Mutations in a minibinder against an EndoU domain-containing protein

The target was an EndoU domain-containing protein from Moraxella bovoculi.

Target sequence: MSSHIFYLFPEDWSDEKIINATIQVGNTRSIATRPRDNATLHQFQIDGINIEVIKIGDNVTSSYPCGNNCTSLEDFIK

Starting binder sequence: MKRKEMLEEIRQEGERIQNARPDGEGKSLEEMKDPDMRLLERMREYVNEYGSEEMKEEFRKKEARIREAEKKDDYSLLFILVMALLRFVLQN

All structures and outcomes described here were computed, and none was measured experimentally.

Step 1. Judged against the parent (the best design so far, here the starting binder), the D23L/K62E variant's predicted hold on the target was much looser. In helix 1, L23 kept the backbone hydrogen bond to target R36 but lost the aspartate's salt bridge to it. In helix 3, E62 replaced a salt bridge to target D15 with a like charge close by, which probably caused repulsion. Helix 1 contacts around target F6 also rearranged. Neither mutation was kept.

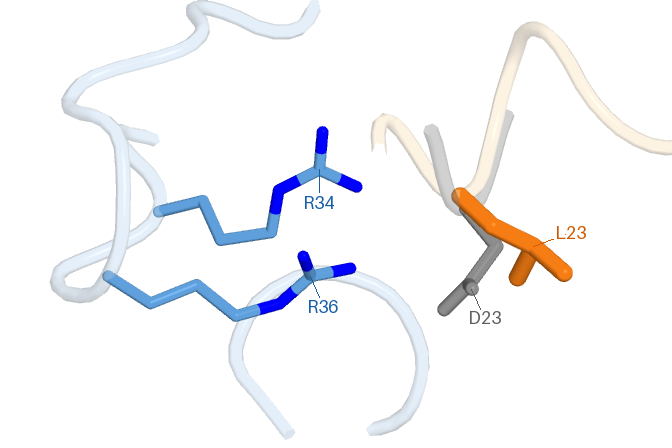
D23L beside target R34 and R36, with the old side chain in gray, the new one in orange and target residues in blue. Throughout, dashed lines are the polar contacts of just the one model drawn; only those that persist from model to model count as bonds in the text.

Step 2. Variant R21L/S76F had a much lower predicted affinity than the parent. In helix 1, L21 still touched target S62 but lost the arginine's packing and hydrogen bond at target T61. In helix 4, F76 lay against target T22 and V60 without the serine's hydrogen bond to the V60 backbone. Binder D23 also let go of target R36. Added hydrophobic surface apparently could not replace these polar contacts, and the parent stayed.

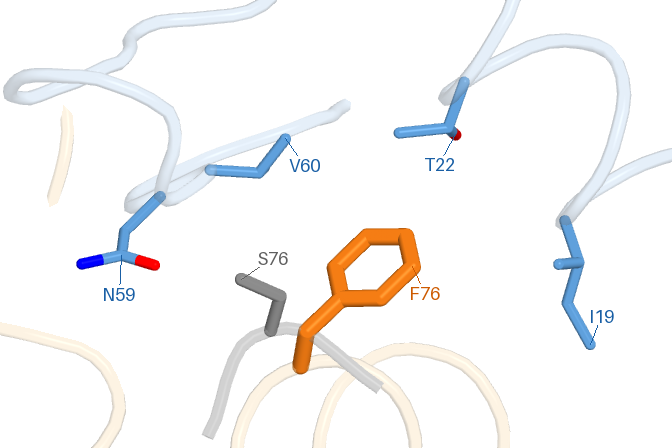
S76F with target I19, T22, N59 and V60.

Step 3. For A84F/L90A, both in helix 4, predicted binding was much lower. A84 had only grazed target D15 and I18, whereas F84 pressed against these and target F6 and I19. A90 gave up the leucine's faint contact with target F6 and L8. The binder shifted on the target, and its R11 and E15 came off target F6, suggesting that the ring needed more room than the site offered. The pair was dropped.

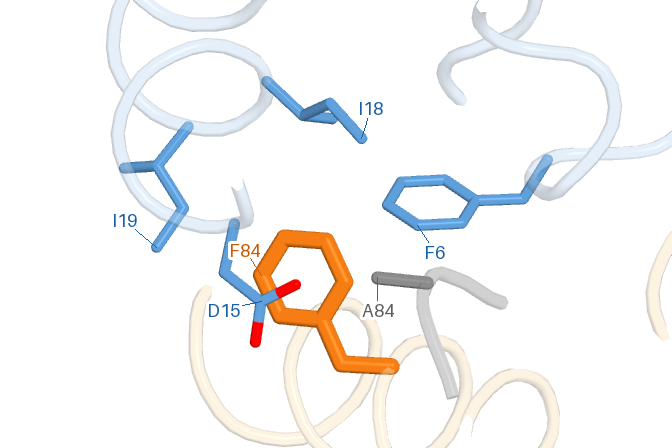
A84F with target F6, D15, I18 and I19.

Step 4. K62R/R65D in helix 3, when compared with the parent, produced looser predicted binding. R62 preserved the salt bridge to target D15, but D65 lost the one to target E16 and found no lasting partner. Losing a positive charge opposite this acidic patch was the likelier cause, although the mutations were not tried separately. Neither was carried forward.

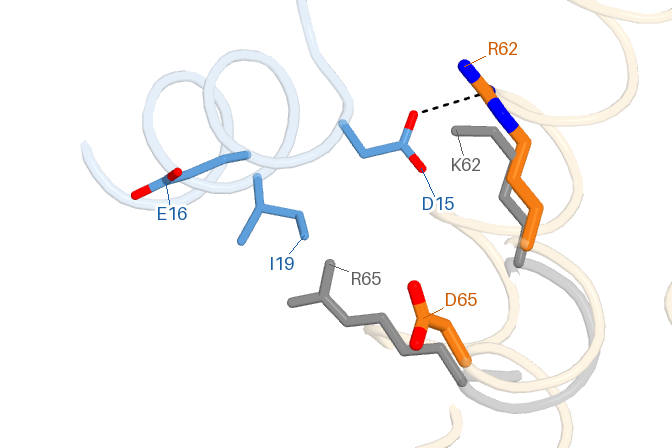
K62R and R65D with target D15, E16 and I19.

Step 5. In the E25Y/R87I variant, the modelled interaction with the target was greatly weakened. Binder R87, in helix 4, had rested against target L8, hydrogen-bonded to the backbone of target P10 and W13, and paired with target D15. Isoleucine has no polar side-chain group and touched only target F9. Binder M83 and L86 also left target F6. The loop residue E25 had merely brushed target R36, so Y25 gave up little, and position 87 seemed the main cost. The parent was retained.

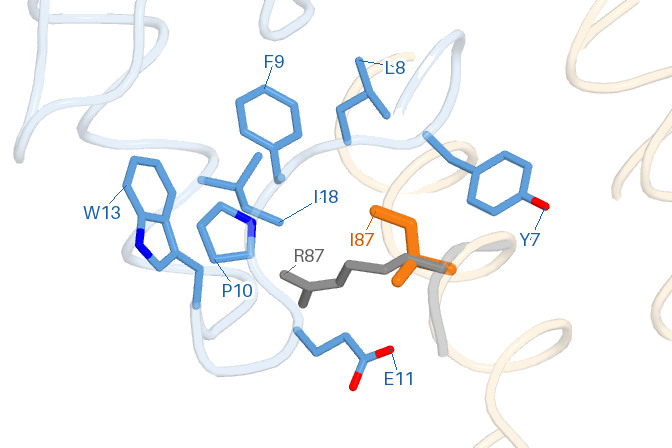
R87I with target L8, F9, P10 and W13 among the surrounding residues.

Step 6. Judged against the parent, the F79Y/Q91H variant's predicted hold on the target was firmer. Both mutations lay in helix 4. F79 had leaned on target S62, and Y79 extended that contact to target S63 and hydrogen-bonded to its backbone. H91 touched target E11, as the glutamine had. Adding a hydroxyl while keeping the ring plausibly explained the gain, though its effect was not isolated. This variant became the parent.

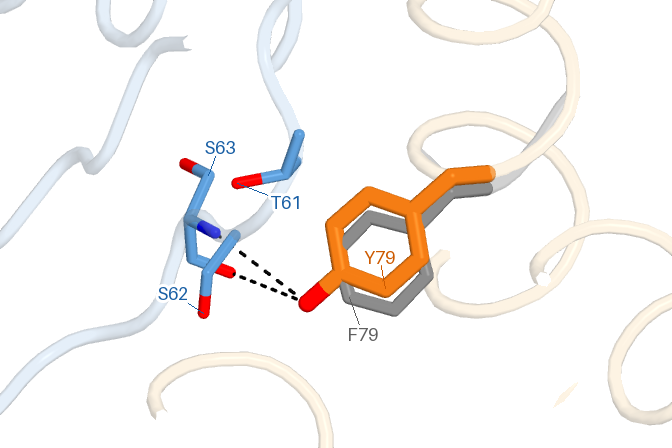
F79Y with target T61, S62 and S63.

Step 7. Variant L29E/R87E had a lower predicted affinity than the new parent. In helix 2, E29 kept only a trace of the leucine's contact with target N59. E87 lay against target L8 and F9 and hydrogen-bonded to the F9 backbone, but lost the arginine's bonds to target P10, W13 and D15. An acid was probably a poor match for backbone carbonyls and an aspartate. The salt bridge from binder D23 to target R36 also disappeared. Both mutations were discarded.

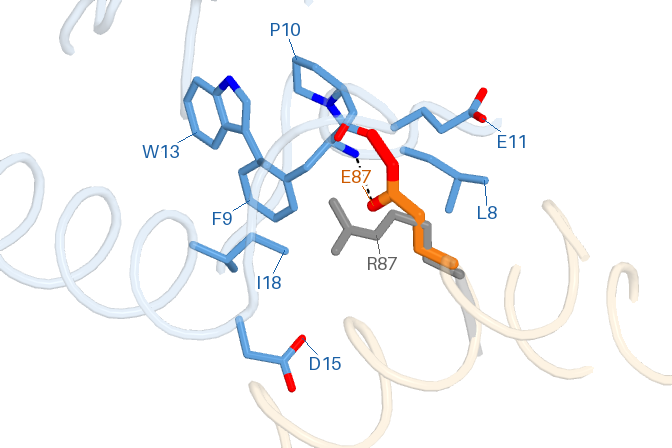
R87E with target L8, F9, P10, W13 and D15 among the nearby residues.

Step 8. For R65M/M83R, predicted binding was much lower. The neutral M65 could not maintain the salt bridge to target E16, a loss shared with step 4. In helix 4, M83 had only lightly touched target F6 in this parent, and R83 made no persistent contact. An unpaired charge near that aromatic side chain may have added a penalty, but the contacts alone did not explain the size of the drop. The parent stayed.

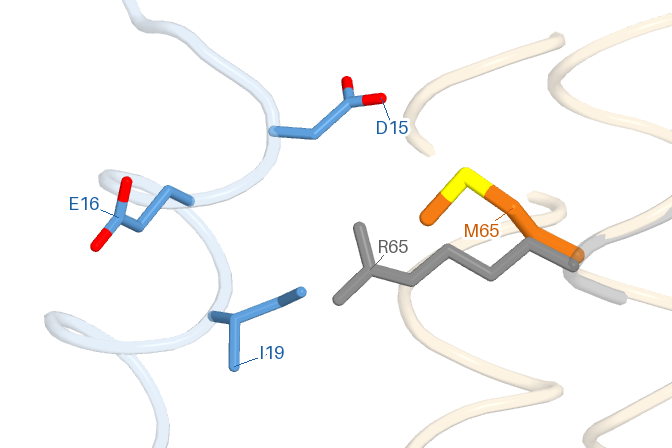
R65M with target D15, E16 and I19.

Step 9. E15R/P22R in helix 1, when compared with the parent, produced tighter predicted binding. R15 stayed against target F6 and added a hydrogen bond to the target H4 backbone. R22 kept the proline's contacts with target I54 and Y64 and its backbone hydrogen bond to target R34. Its longer side chain also lay along target H4 and hydrogen-bonded to H4 and T71. Binder D23 lost its salt bridge to target R36, so that pairing appeared dispensable here. Both mutations entered the parent.

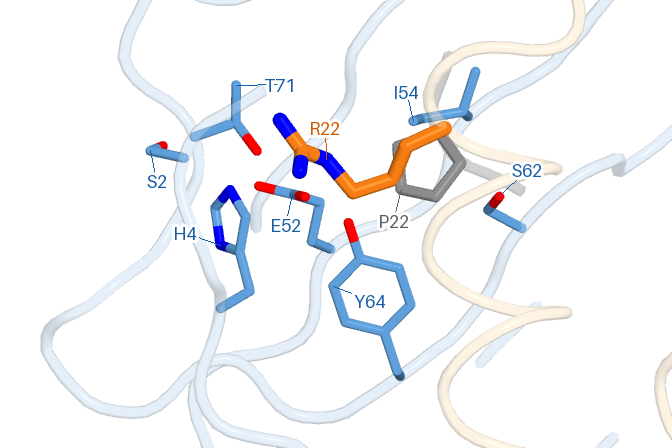
P22R with target H4, I54, Y64 and T71 among the surrounding residues.

Step 10. In the R15E/H91F variant, the modelled interaction with the target was preserved. Returning binder position 15 to glutamate removed the hydrogen bond to target H4 but left the contact with target F6. F91 touched target L8 as well as E11. Either both changes mattered little or they offset each other. With no clear gain, the parent was kept.

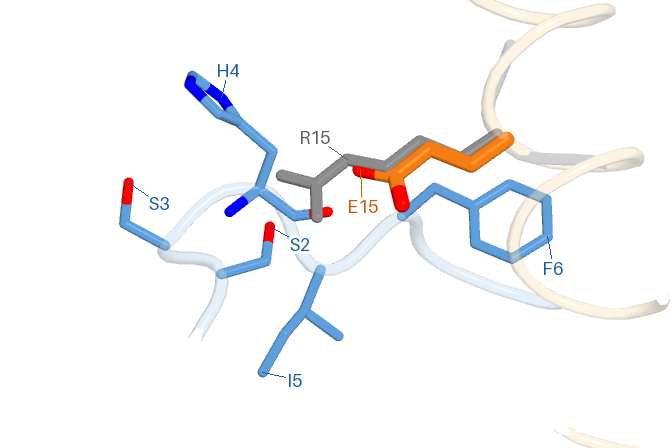
R15E with target S2, S3, H4, I5 and F6.

Step 11. Judged against the parent, the R21N/R87Q variant's predicted hold on the target was looser. N21 retained the hydrogen bond to the target T61 backbone but no longer packed against that residue. Q87 behaved like the earlier glutamate, touching target L8 and F9 and bonding to the F9 backbone while losing target P10, W13 and D15. Polarity alone seemed insufficient without arginine's reach and charge. Neither mutation was adopted.

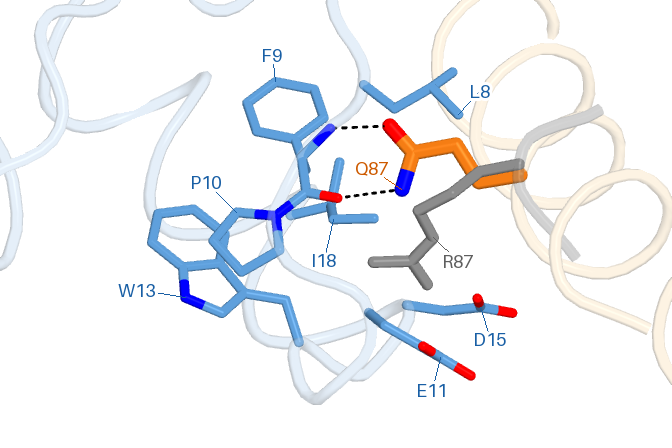
R87Q with target L8, F9, P10, W13 and D15 among the nearby residues.

Step 12. Variant R15E/A20S had a predicted affinity similar to the parent's. Binder E15 again kept target F6 and lost the hydrogen bond to target H4. Position 20, also in helix 1, made no sustained contact as alanine or serine. This nearly isolated the reversion and suggested that P22R had supplied most of the gain in step 9. The parent was unchanged.

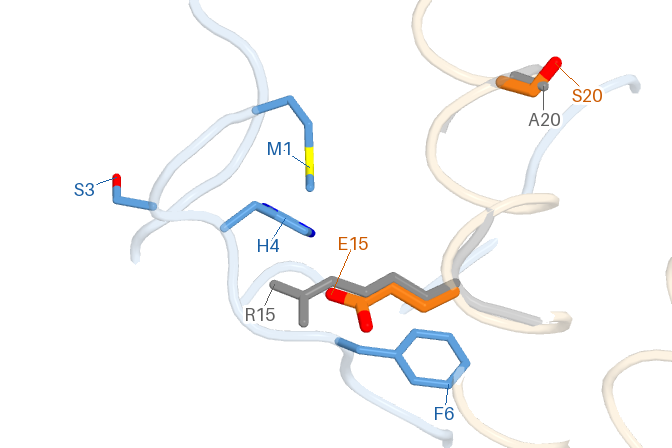
R15E and A20S with target M1, S3, H4 and F6.

Step 13. For R22Y/L77M, predicted binding was steady. Y22 lost the arginine's side-chain hydrogen bonds and its contact with target Y64, but lay against target H4, I54, T71 and F76 and kept the backbone bond to target R34. Aromatic packing may have compensated for the polar contacts. In helix 4, M77 covered target I19 as the leucine had. The variant did not replace the parent.

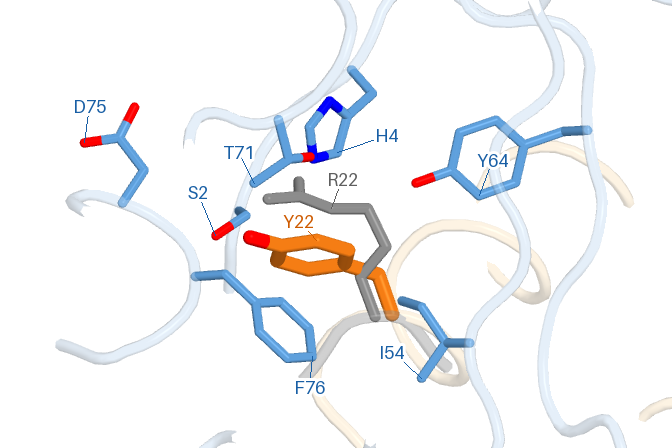
R22Y with target H4, I54, Y64, T71 and F76 among the surrounding residues.

Step 14. D23Q/L81P, when compared with the parent, produced much looser predicted binding. Binder D23 by then only skimmed the target, and Q23 restored a backbone hydrogen bond to target R36. L81 had been marginal too, near target D15 and I19, but proline lacks the amide hydrogen that a helix needs and probably distorted helix 4. Binder R15 and R22 lost contacts with target H4, and binder R65 lost its salt bridge to target E16. The pair was dropped.

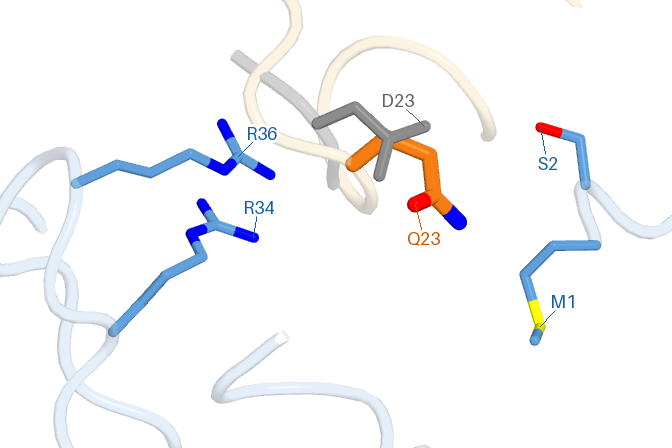
D23Q with target M1, S2, R34 and R36.

Step 15. In the R21K/I80M variant, the modelled interaction with the target was greatly weakened. K21 still touched target T61 but lost the hydrogen bond to its backbone. In helix 4, M80 met target I19 and T22, as the isoleucine had, though a flexible, unbranched side chain may have fitted less well. Contacts from binder R15 and R22 to target H4 were also lost. These modest changes did not fully account for so large a drop. The parent stayed.

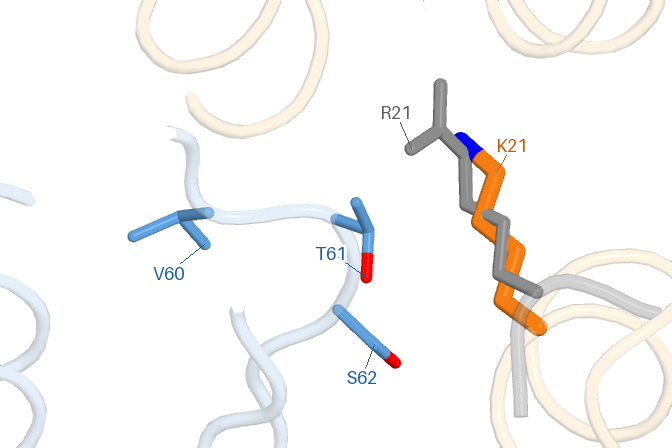
R21K with target V60, T61 and S62.

Step 16. Judged against the parent, the Y79S/L90M variant's predicted hold on the target was looser. Y79 had spanned target T61, S62 and S63 and bonded to the S63 backbone, whereas S79 scarcely reached T61. Binder R21 also lost target T61, and binder I80 lost target I19. M90, like the leucine, only grazed target L8. The hydroxyl therefore seemed useful only with a ring to position it. Neither mutation was kept.

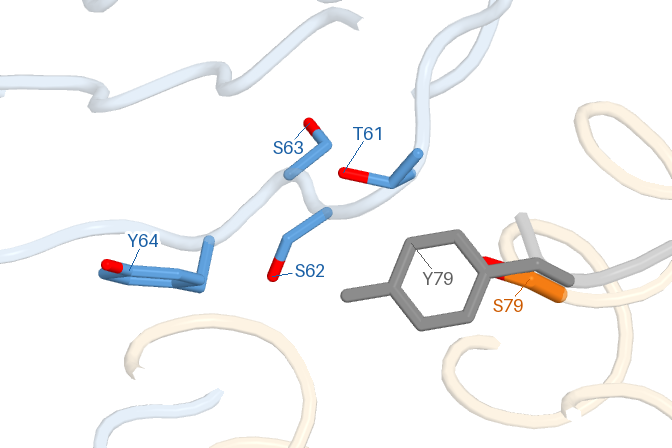
Y79S with target T61, S62, S63 and Y64.

The best design was the step 9 variant, carrying E15R, P22R, F79Y and Q91H. It was predicted to bind much better than the starting binder, and its interface was modelled with confidence.

Final binder sequence: MKRKEMLEEIRQEGRRIQNARRDGEGKSLEEMKDPDMRLLERMREYVNEYGSEEMKEEFRKKEARIREAEKKDDYSLLYILVMALLRFVLHN

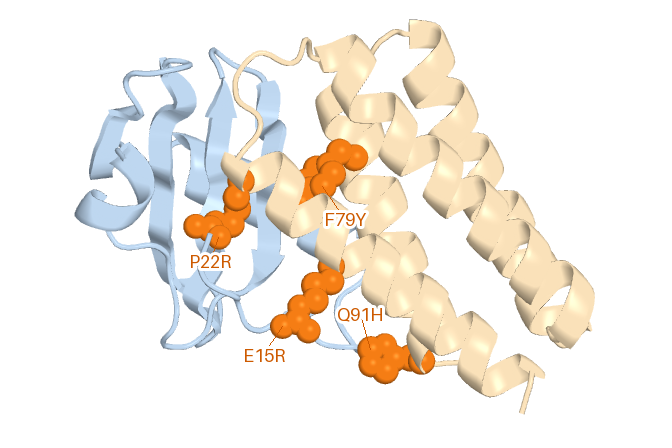
The whole final complex, with the target in pale blue, the binder in pale orange and side chains that differ from the start as orange spheres.

The predictions favored positive charge opposite target D15 and E16, supplied by binder K62, R65 and R87, with R87 also bonding to the backbone of target P10 and W13. Along the target strand from V60 to S63, they favored side chains that both packed and hydrogen-bonded to backbone: binder R21, S76 and Y79. Binder position 22 suited a large residue reaching target H4, I54 and T71, either arginine or tyrosine. Hydrophobic binder residues at 77 and 80 covered target I19, while R11, R15, Q18, M83 and L86 surrounded target F6. Binder positions 15, 20 and 91 appeared tolerant of the changes tried.

Because mutations came in pairs, the cautions for individual positions remained inferences. The predictions favored keeping binder R21, R87 and I80, and avoiding acids at 62 and 65, a neutral residue at 65, charge at 83, bulky rings at 76 and 84, a small side chain at 79 and proline within helix 4.